The target was a thiamine-binding protein domain-containing protein from Cellvibrionales.

Target sequence (residues cited without a prefix): MQVTIDVSMYPFDKEFKAPIKKFISKINLHKDLEIETFPTSTVVQGDYWEAMEAIKDTISLCNDPPEKAVYVLKVIPDYEAM

Starting antibody Fv (heavy chain H: and light chain L:, each numbered sequentially): VH: QVQLVQSGAEVKKPGSSVKVSCKASGGIFRLYKYSWVRQAPGQGLEWMGWILPYLDLTNYAQKFQGRVIITADESSNTAYMELNSLKSEDTAVYYCAKIYRGVNSITGEVSGNYFDIWGQGTMVTVSS VL: DIVLTQTPLSLPVSLGDQASISCRSSQSLLRRNGDERLHWYLQKPGQSPKLLIYKASNRASGVPDRFSGSGSGTDFTLKISRVEAEDLGVYFCSQSLNPKLYTFGAGTKLELK

Computed backbone of the complex, before any changes:
Amino acid sequence: MQVTIDVSMYPFDKEFKAPIKKFISKINLHKDLEIETFPTSTVVQGDYWEAMEAIKDTISLCNDPPEKAVYVLKVIPDYEAM
Amino acid sequence: QVQLVQSGAEVKKPGSSVKVSCKASGGIFRLYKYSWVRQAPGQGLEWMGWILPYLDLTNYAQKFQGRVIITADESSNTAYMELNSLKSEDTAVYYCAKIYRGVNSITGEVSGNYFDIWGQGTMVTVSS
Amino acid sequence: DIVLTQTPLSLPVSLGDQASISCRSSQSLLRRNGDERLHWYLQKPGQSPKLLIYKASNRASGVPDRFSGSGSGTDFTLKISRVEAEDLGVYFCSQSLNPKLYTFGAGTKLELK
């Protein structure tokens, strides 16, 4: 199943750029997914399980060391935004 | 309406560096990607890379990786392109351009992916 | 890299002529969402490029309807139904299939005979 997921990351720290750039760097290691970063979100497109696993793993990696943040996911099944 | 105004022409020696500026007005500077594209005399257009100022996020064409540094200053609404280790084949007009690319957060639709606004160009001449 | 081959490289015309410019891509520019990631720019003498056509067939704002784009996959065409003096210059096709990599055709110079 193909999916488009729009991921918005809101770090609690006022120095928000570094945590967001870390997420972008790590999620982009997933070469089987199409990934593009917009000003306020990153769009992930590809196989549903691969996309969700990539997001799950990237969030976990970005919380080591702990980084308090809110992640908002909009999941659009059977849709190709890109 | 967005406008892009570039710094003036430069003459450089081989092996030196050049830094070209691109000042944006009429829009929200930090929310657009700004690209650099060059054109050697009598030649076509060559994409060099882009920056998203909001995140200080860059992407460089492989040919220029290691030689180009693209930066932005939000306080002055200015993007910069620095090209190092200049050679005679780097003689060109250097353009900055705004990338039109967006996502509709309600519908999920992604639109654009082209250069909608261009600066006037900056001639860089590399000669011994 | 994706190579774009434009033909002809030079197109001499008289005002009022119909003009046709071809752009061929080394690989398909069709995205999964149905977009053709091929765009056209016009560079008038002494000026910077300006967007003319986006996504193969869509005219940019302010572009007259005498300009039309067509094609799909690997073969694309720009047509001008009646050439005017303001249309003279160099036409470039460009691809944006991968948003991290952009390439351009070599250009087609539209000039008076």

All structures were computed, so every effect on binding is a prediction and not a measurement.

The first design introduced H:V103R in CDR-H3, where the valine had rested against Phe38 of the target. By the model, it was more likely to bind than the starting antibody, and it became the best design so far. The arginine kept the Phe38 contact and added a salt bridge to Asp6 and a hydrogen bond to Ser41. Its long chain probably suited the site by covering the ring while delivering a positive charge to polar groups beyond valine's reach.

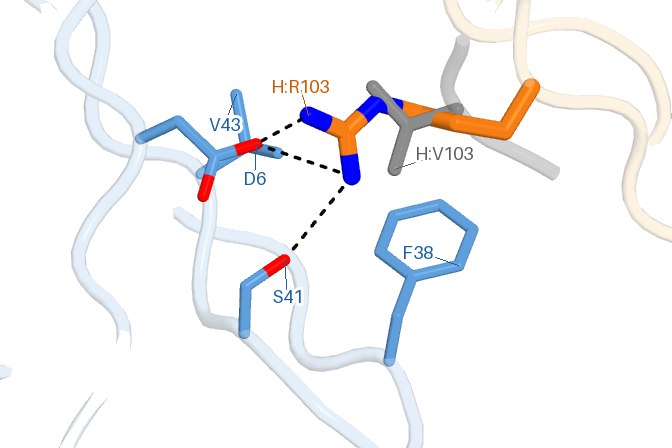
H:V103R near Asp6, Phe38, Ser41 and Val43, with the old side chain gray, the new one orange and target residues blue. Dashes in these pictures mark polar contacts in a single prediction; the description keeps to bonds found in a majority of the models.

On that background, H:L55W, H:T107A and L:R31H were combined. H:Leu55 had touched Ile20, H:Thr107 had hydrogen-bonded to Tyr79, and L:Arg31 had formed a salt bridge with Glu34 while lying against Met82. The model judged this design far less likely to bind. The tryptophan reached more of the target, but the pose shifted and CDR-H2 lost contacts with Phe16 and Lys21. The alanine gave up the Tyr79 bonds, and the histidine replaced the Glu34 salt bridge with a hydrogen bond. Excess bulk and weakened polar contacts could both have contributed.

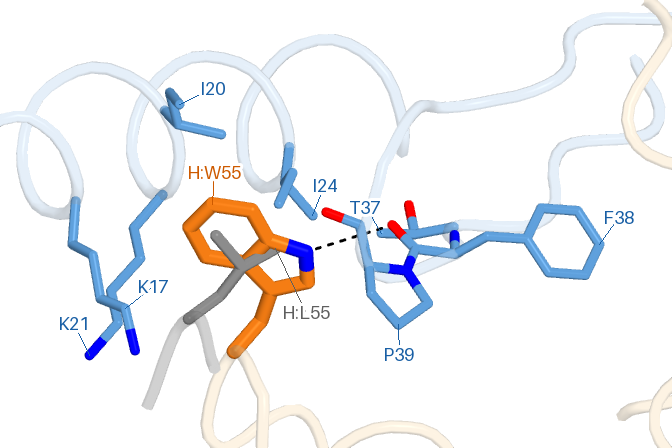
H:L55W among target residues including Lys17, Ile20, Ile24 and Pro39.

H:N113H replaced a CDR-H3 asparagine that hydrogen-bonded to Glu36. The predicted likelihood of binding was about the same, and the substitution was not kept. Histidine preserved the bond and also leaned against Glu36, suggesting that either polar side chain could fill this role.

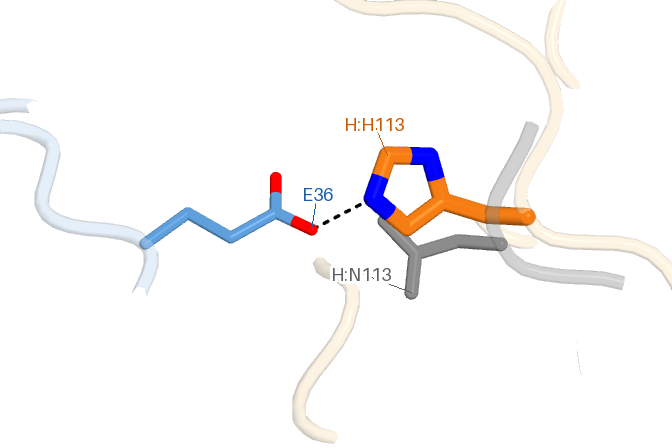
H:N113H beside target Glu36.

The next design carried H:Y54F, H:R103K and L:R31Y. H:Tyr54 had contacted Phe16 and Pro39, while H:Arg103 and L:Arg31 had paired with Asp6 and Glu34, respectively. Binding became much less likely in the model. The lysine retained the Asp6 salt bridge, but the phenylalanine lost Pro39 and the new tyrosine offered Glu34 only a hydrogen bond. Removing the light-chain charge was a plausible cause, although this design did not isolate it.

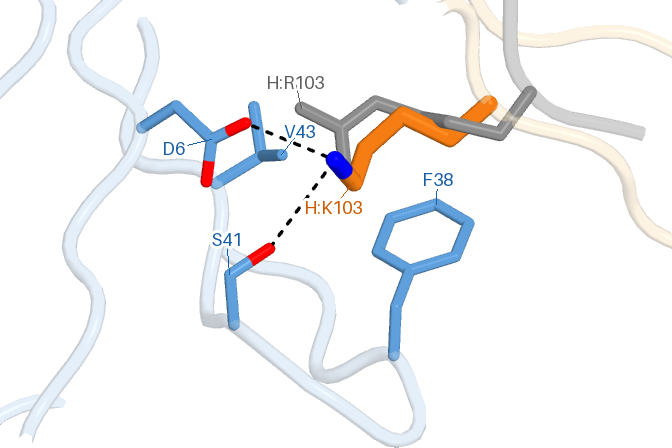
H:R103K with target Asp6, Phe38, Ser41 and Val43.

H:Y54D alone changed the CDR-H2 tyrosine whose ring met Phe16 and Pro39 and whose backbone bonded to Lys17. The model found it about as likely to bind as the best design so far, and tyrosine stayed. Aspartate lost Phe16 but maintained the other two contacts, so the aromatic ring appeared dispensable.

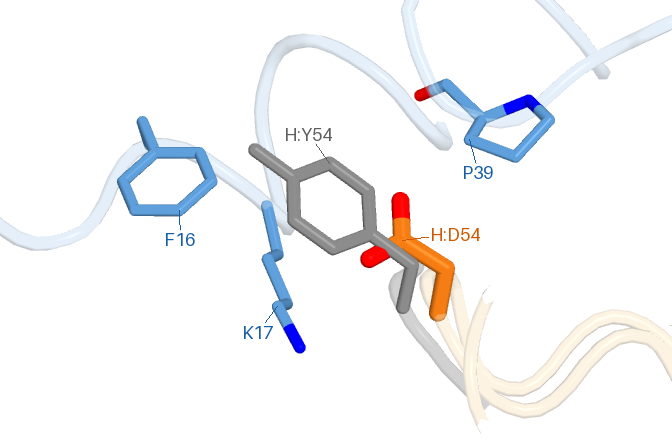
H:Y54D near target Phe16, Lys17 and Pro39.

H:G102T, H:I106Y and L:R32G were then made together. Neither heavy-chain residue had held a steady contact, whereas L:Arg32 had formed a salt bridge with Glu80. This design was more likely to bind, by the model, and all three substitutions were carried forward. The new residues only grazed the target: H:Thr102 at Phe38, H:Tyr106 at Lys74 and Ile76, and L:Gly32 at Glu80 and Met82. The salt bridge was gone, and H:Arg103 now sat near the like-charged Lys74. The contacts therefore did not explain the gain, which might have reflected altered loop flexibility.

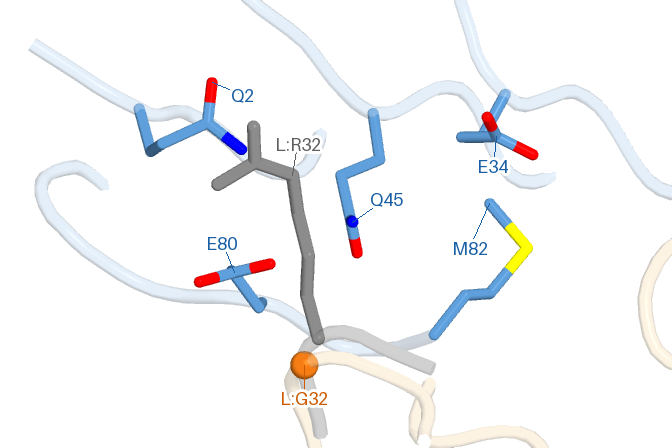
L:R32G with nearby target residues, including Glu80 and Met82.

Another design added H:R101N, H:T107S and L:N33R. H:Arg101 had engaged Glu36, the Thr37 backbone and Phe38; H:Thr107 had bonded to Tyr79; and L:Asn33 had bonded to the Ala81 backbone and touched Met82. The modelled likelihood of binding fell. H:Asn101 kept Phe38 but reduced the Glu36 salt bridge to a hydrogen bond, the serine merely brushed Ile76 and Tyr79, and L:Arg33 found no stable partner. Each site lost a polar interaction, so any of them could have mattered.

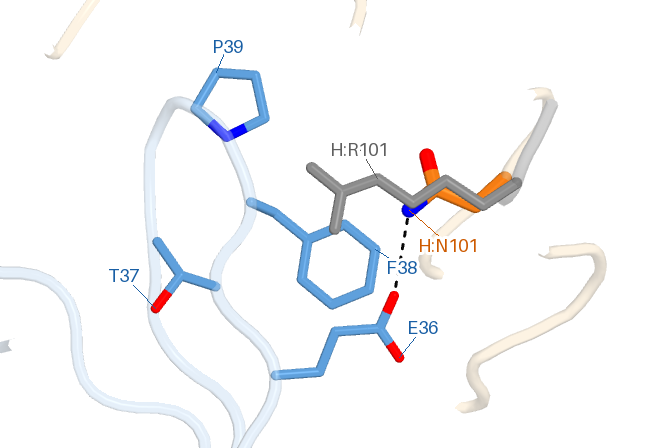
H:R101N alongside target Glu36, Thr37, Phe38 and Pro39.

H:Y54L, H:T107I and H:G108Y replaced the tyrosine at Phe16 and Pro39, the threonine at Tyr79, and a glycine in marginal contact with Asp6, Val43 and Ala81. According to the model, the result was far less likely to bind. The leucine kept only Pro39, and the isoleucine met Ile76 instead of Tyr79. H:Tyr108 lay against Phe38 and Pro39, while H:Arg101 lost its hold on Glu36, Thr37 and Phe38. The large ring may have displaced that arginine from its site.

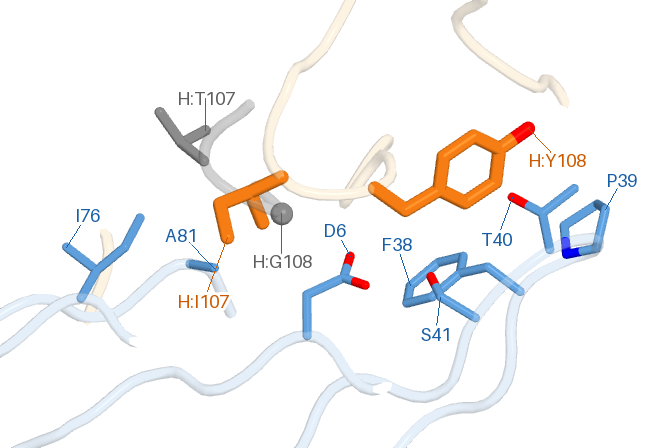
H:G108Y and H:T107I with target residues including Asp6, Phe38, Pro39 and Ile76.

H:S105H altered a CDR-H3 serine whose backbone hydrogen-bonded to Lys74. The prediction was essentially unchanged, and serine was retained. Histidine made the same bond, as might be expected of a contact that does not use the side chain.

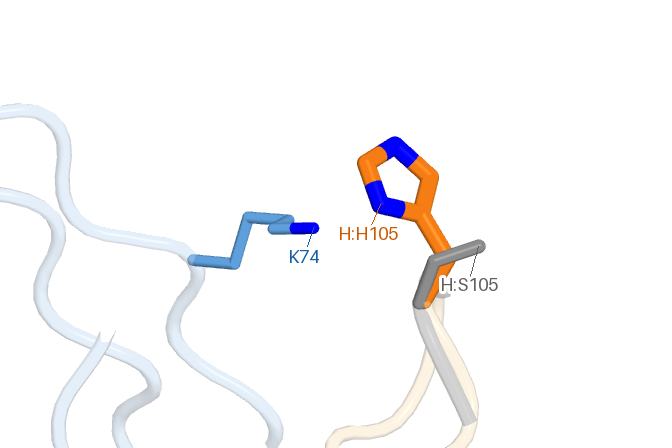
H:S105H near target Lys74.

H:S105Y placed a larger ring at the same position, where serine's only partner had been Lys74. By the model, binding was neither clearly more nor clearly less likely, and the substitution was set aside. The backbone bond persisted, and the ring apparently found nothing on the target to engage.

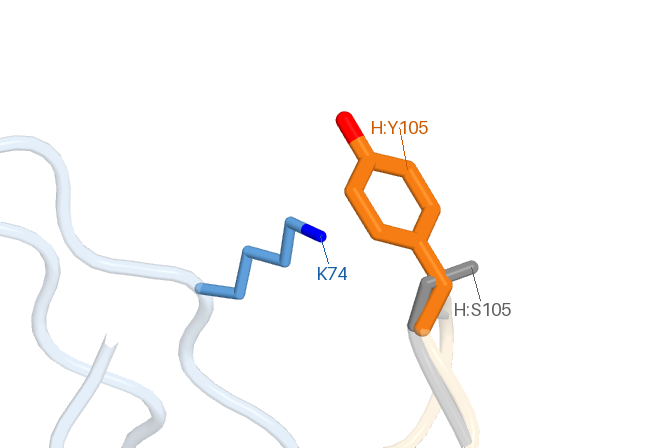
H:S105Y near target Lys74.

H:G108A added a methyl group to the glycine that skirted Asp6, Val43 and Ala81. The model rated this design more likely to bind, making it the best design so far. Alanine settled against Asp6, and H:Tyr106 gained a backbone hydrogen bond to Lys74. The methyl probably filled a small gap and steadied the loop, without the crowding suspected for tyrosine here.

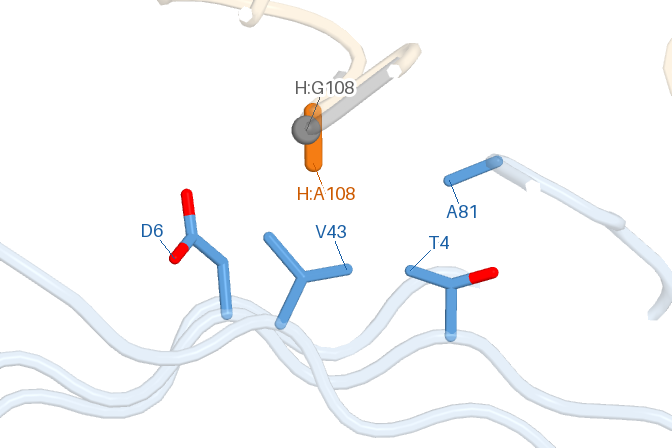
H:G108A with target Thr4, Asp6, Val43 and Ala81.

With the alanine in place, H:Y54K, H:S105L and H:S111D were introduced. H:Tyr54 had contacted Phe16, Lys17 and Pro39, H:Ser105 had bonded to Lys74, and H:Ser111 had lacked a lasting partner. The combination was predicted to be less likely to bind. The lysine touched only Pro39, the leucine kept the backbone bond, and the aspartate made no steady contact. Elsewhere, H:Asp56 lost a salt bridge to Lys21 and H:Thr107 lost its bonds to Tyr79. A positive charge near Lys17 and Lys21 may have been unfavorable, though the aspartate could also have disturbed CDR-H3.

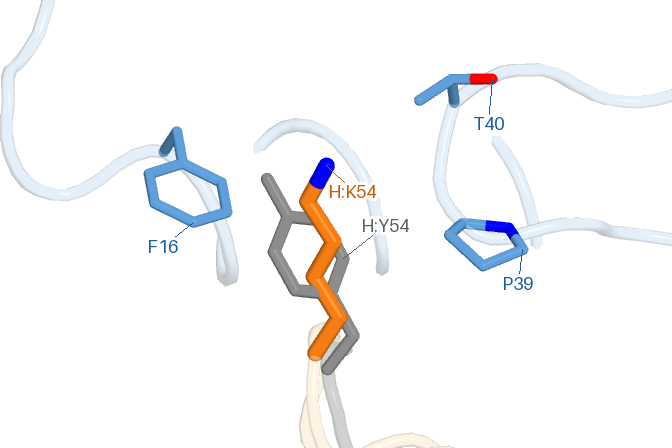
H:Y54K beside target Phe16, Pro39 and Thr40.

H:S105L was next made alone, again replacing the serine that bonded to Lys74. The computed likelihood of binding stayed about level, so leucine was not adopted. The backbone bond remained, and H:Arg103 added a hydrogen bond to Thr40. This suggested that the preceding decline involved H:Y54K, H:S111D or both.

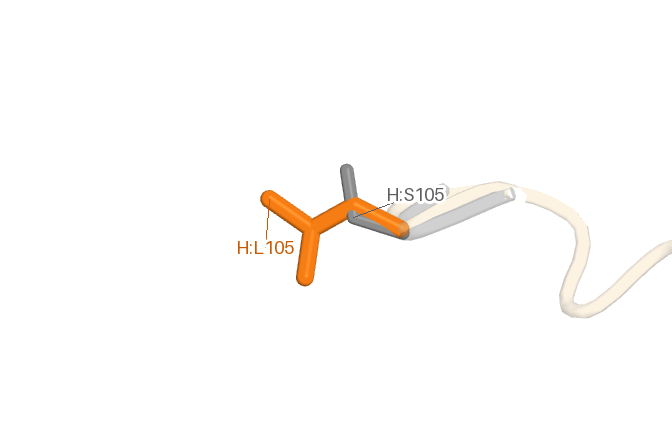
H:S105L, with no target residue close enough to be drawn.

H:Y54E, H:Y106W and L:N33V spanned three loops. The original residues had met Phe16, Lys17 and Pro39 (H:Tyr54), Lys74 (H:Tyr106), and Ala81 and Met82 (L:Asn33). In the model, this design was much less likely to bind. Glutamate lost Phe16 and tryptophan kept the backbone bond to Lys74, while valine made no stable contact. Because aspartate had been tolerated in place of H:Tyr54, suspicion fell more on L:N33V, which removed an amide able to bond to the Ala81 backbone, although it was never tested alone.

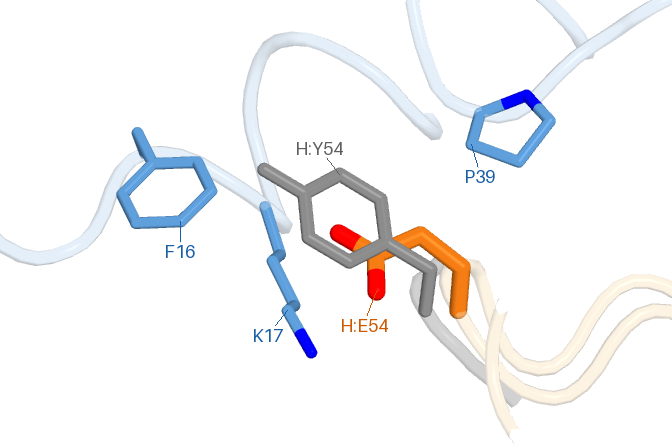
H:Y54E near target Phe16, Lys17 and Pro39.

L:R31D reversed the charge of the CDR-L1 arginine that paired with Glu34 and rested on Met82. The model made binding far less likely. It could not place the antibody reliably, so no new contacts could be assigned. Aspartate would be expected to repel Glu34, and a need for positive charge here would also fit the designs containing histidine or tyrosine at this position.

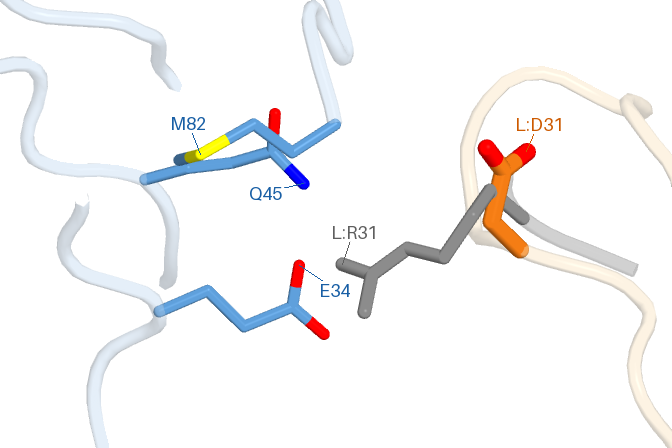
L:R31D with target Glu34, Gln45 and Met82.

H:L55M, H:R101H and H:E109Q replaced the leucine against Ile20, the arginine paired with Glu36, and a glutamate at the fringe of Tyr79 and Ala81. This design was less likely to bind than the best design so far, by the model. Methionine retained Ile20 and glutamine gained a hydrogen bond to Tyr79, although H:Thr107 lost one. Histidine still touched Glu36 and Phe38 but lacked the salt bridge and the Thr37 bond. As with H:R101N, losing the arginine was a plausible but unisolated cause.

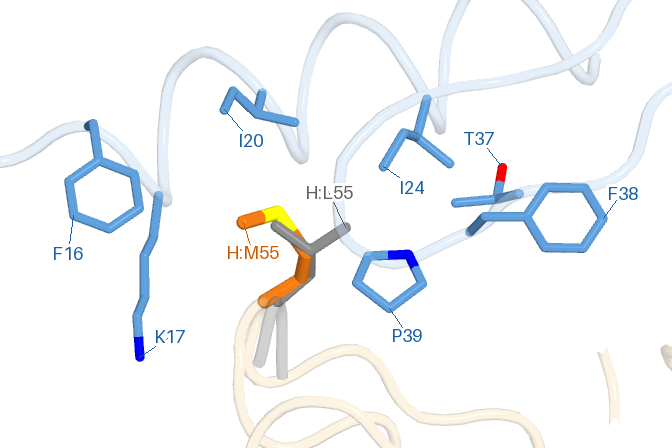
H:L55M among target residues including Lys17, Ile20, Ile24 and Pro39.

The best design overall carried H:G102T, H:V103R, H:I106Y, H:G108A and L:R32G, and the model found it far more likely to bind than the starting antibody, with a confidently predicted interface.

Final sequence: VH: QVQLVQSGAEVKKPGSSVKVSCKASGGIFRLYKYSWVRQAPGQGLEWMGWILPYLDLTNYAQKFQGRVIITADESSNTAYMELNSLKSEDTAVYYCAKIYRTRNSYTAEVSGNYFDIWGQGTMVTVSS VL: DIVLTQTPLSLPVSLGDQASISCRSSQSLLRGNGDERLHWYLQKPGQSPKLLIYKASNRASGVPDRFSGSGSGTDFTLKISRVEAEDLGVYFCSQSLNPKLYTFGAGTKLELK

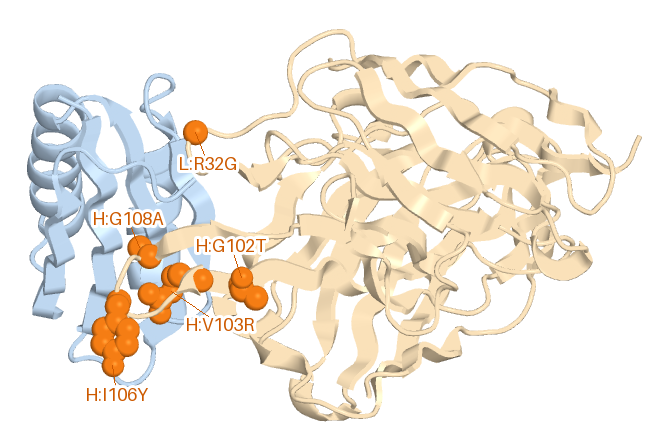
The final complex, with the target pale blue, the antibody pale orange and side chains that differ from the start shown as orange spheres.

Overall, the predictions favored long, positive side chains facing the acidic residues of the target's strands: H:Arg103 at Asp6, H:Arg101 at Glu36 and L:Arg31 at Glu34. Single substitutions supported H:Arg103 and L:Arg31, whereas the evidence for H:Arg101 came from combinations. Around them, the favored interface placed leucines at H:31, H:52, H:55 and H:57 over Ile20, Ile24 and Pro39, and the acidic H:Asp56 and H:Glu74 against Lys21 and Lys17. Small polar side chains, H:Thr107 and L:Asn33, held the target's C-terminal loop, and alanine was preferred to glycine at H:108.

Position H:105, which bonded through its backbone, tolerated varied side chains without benefit, and aspartate at H:54 and histidine at H:113 were likewise neutral. The predictions argued most directly against a negative charge at L:31. With less certainty, since these changes came in combinations, they also disfavored bulky rings at H:55 and H:108, lysine at H:54, and substitutions that gave up the Glu34 or Glu36 salt bridges or the hydrogen bonds to Tyr79 and Ala81.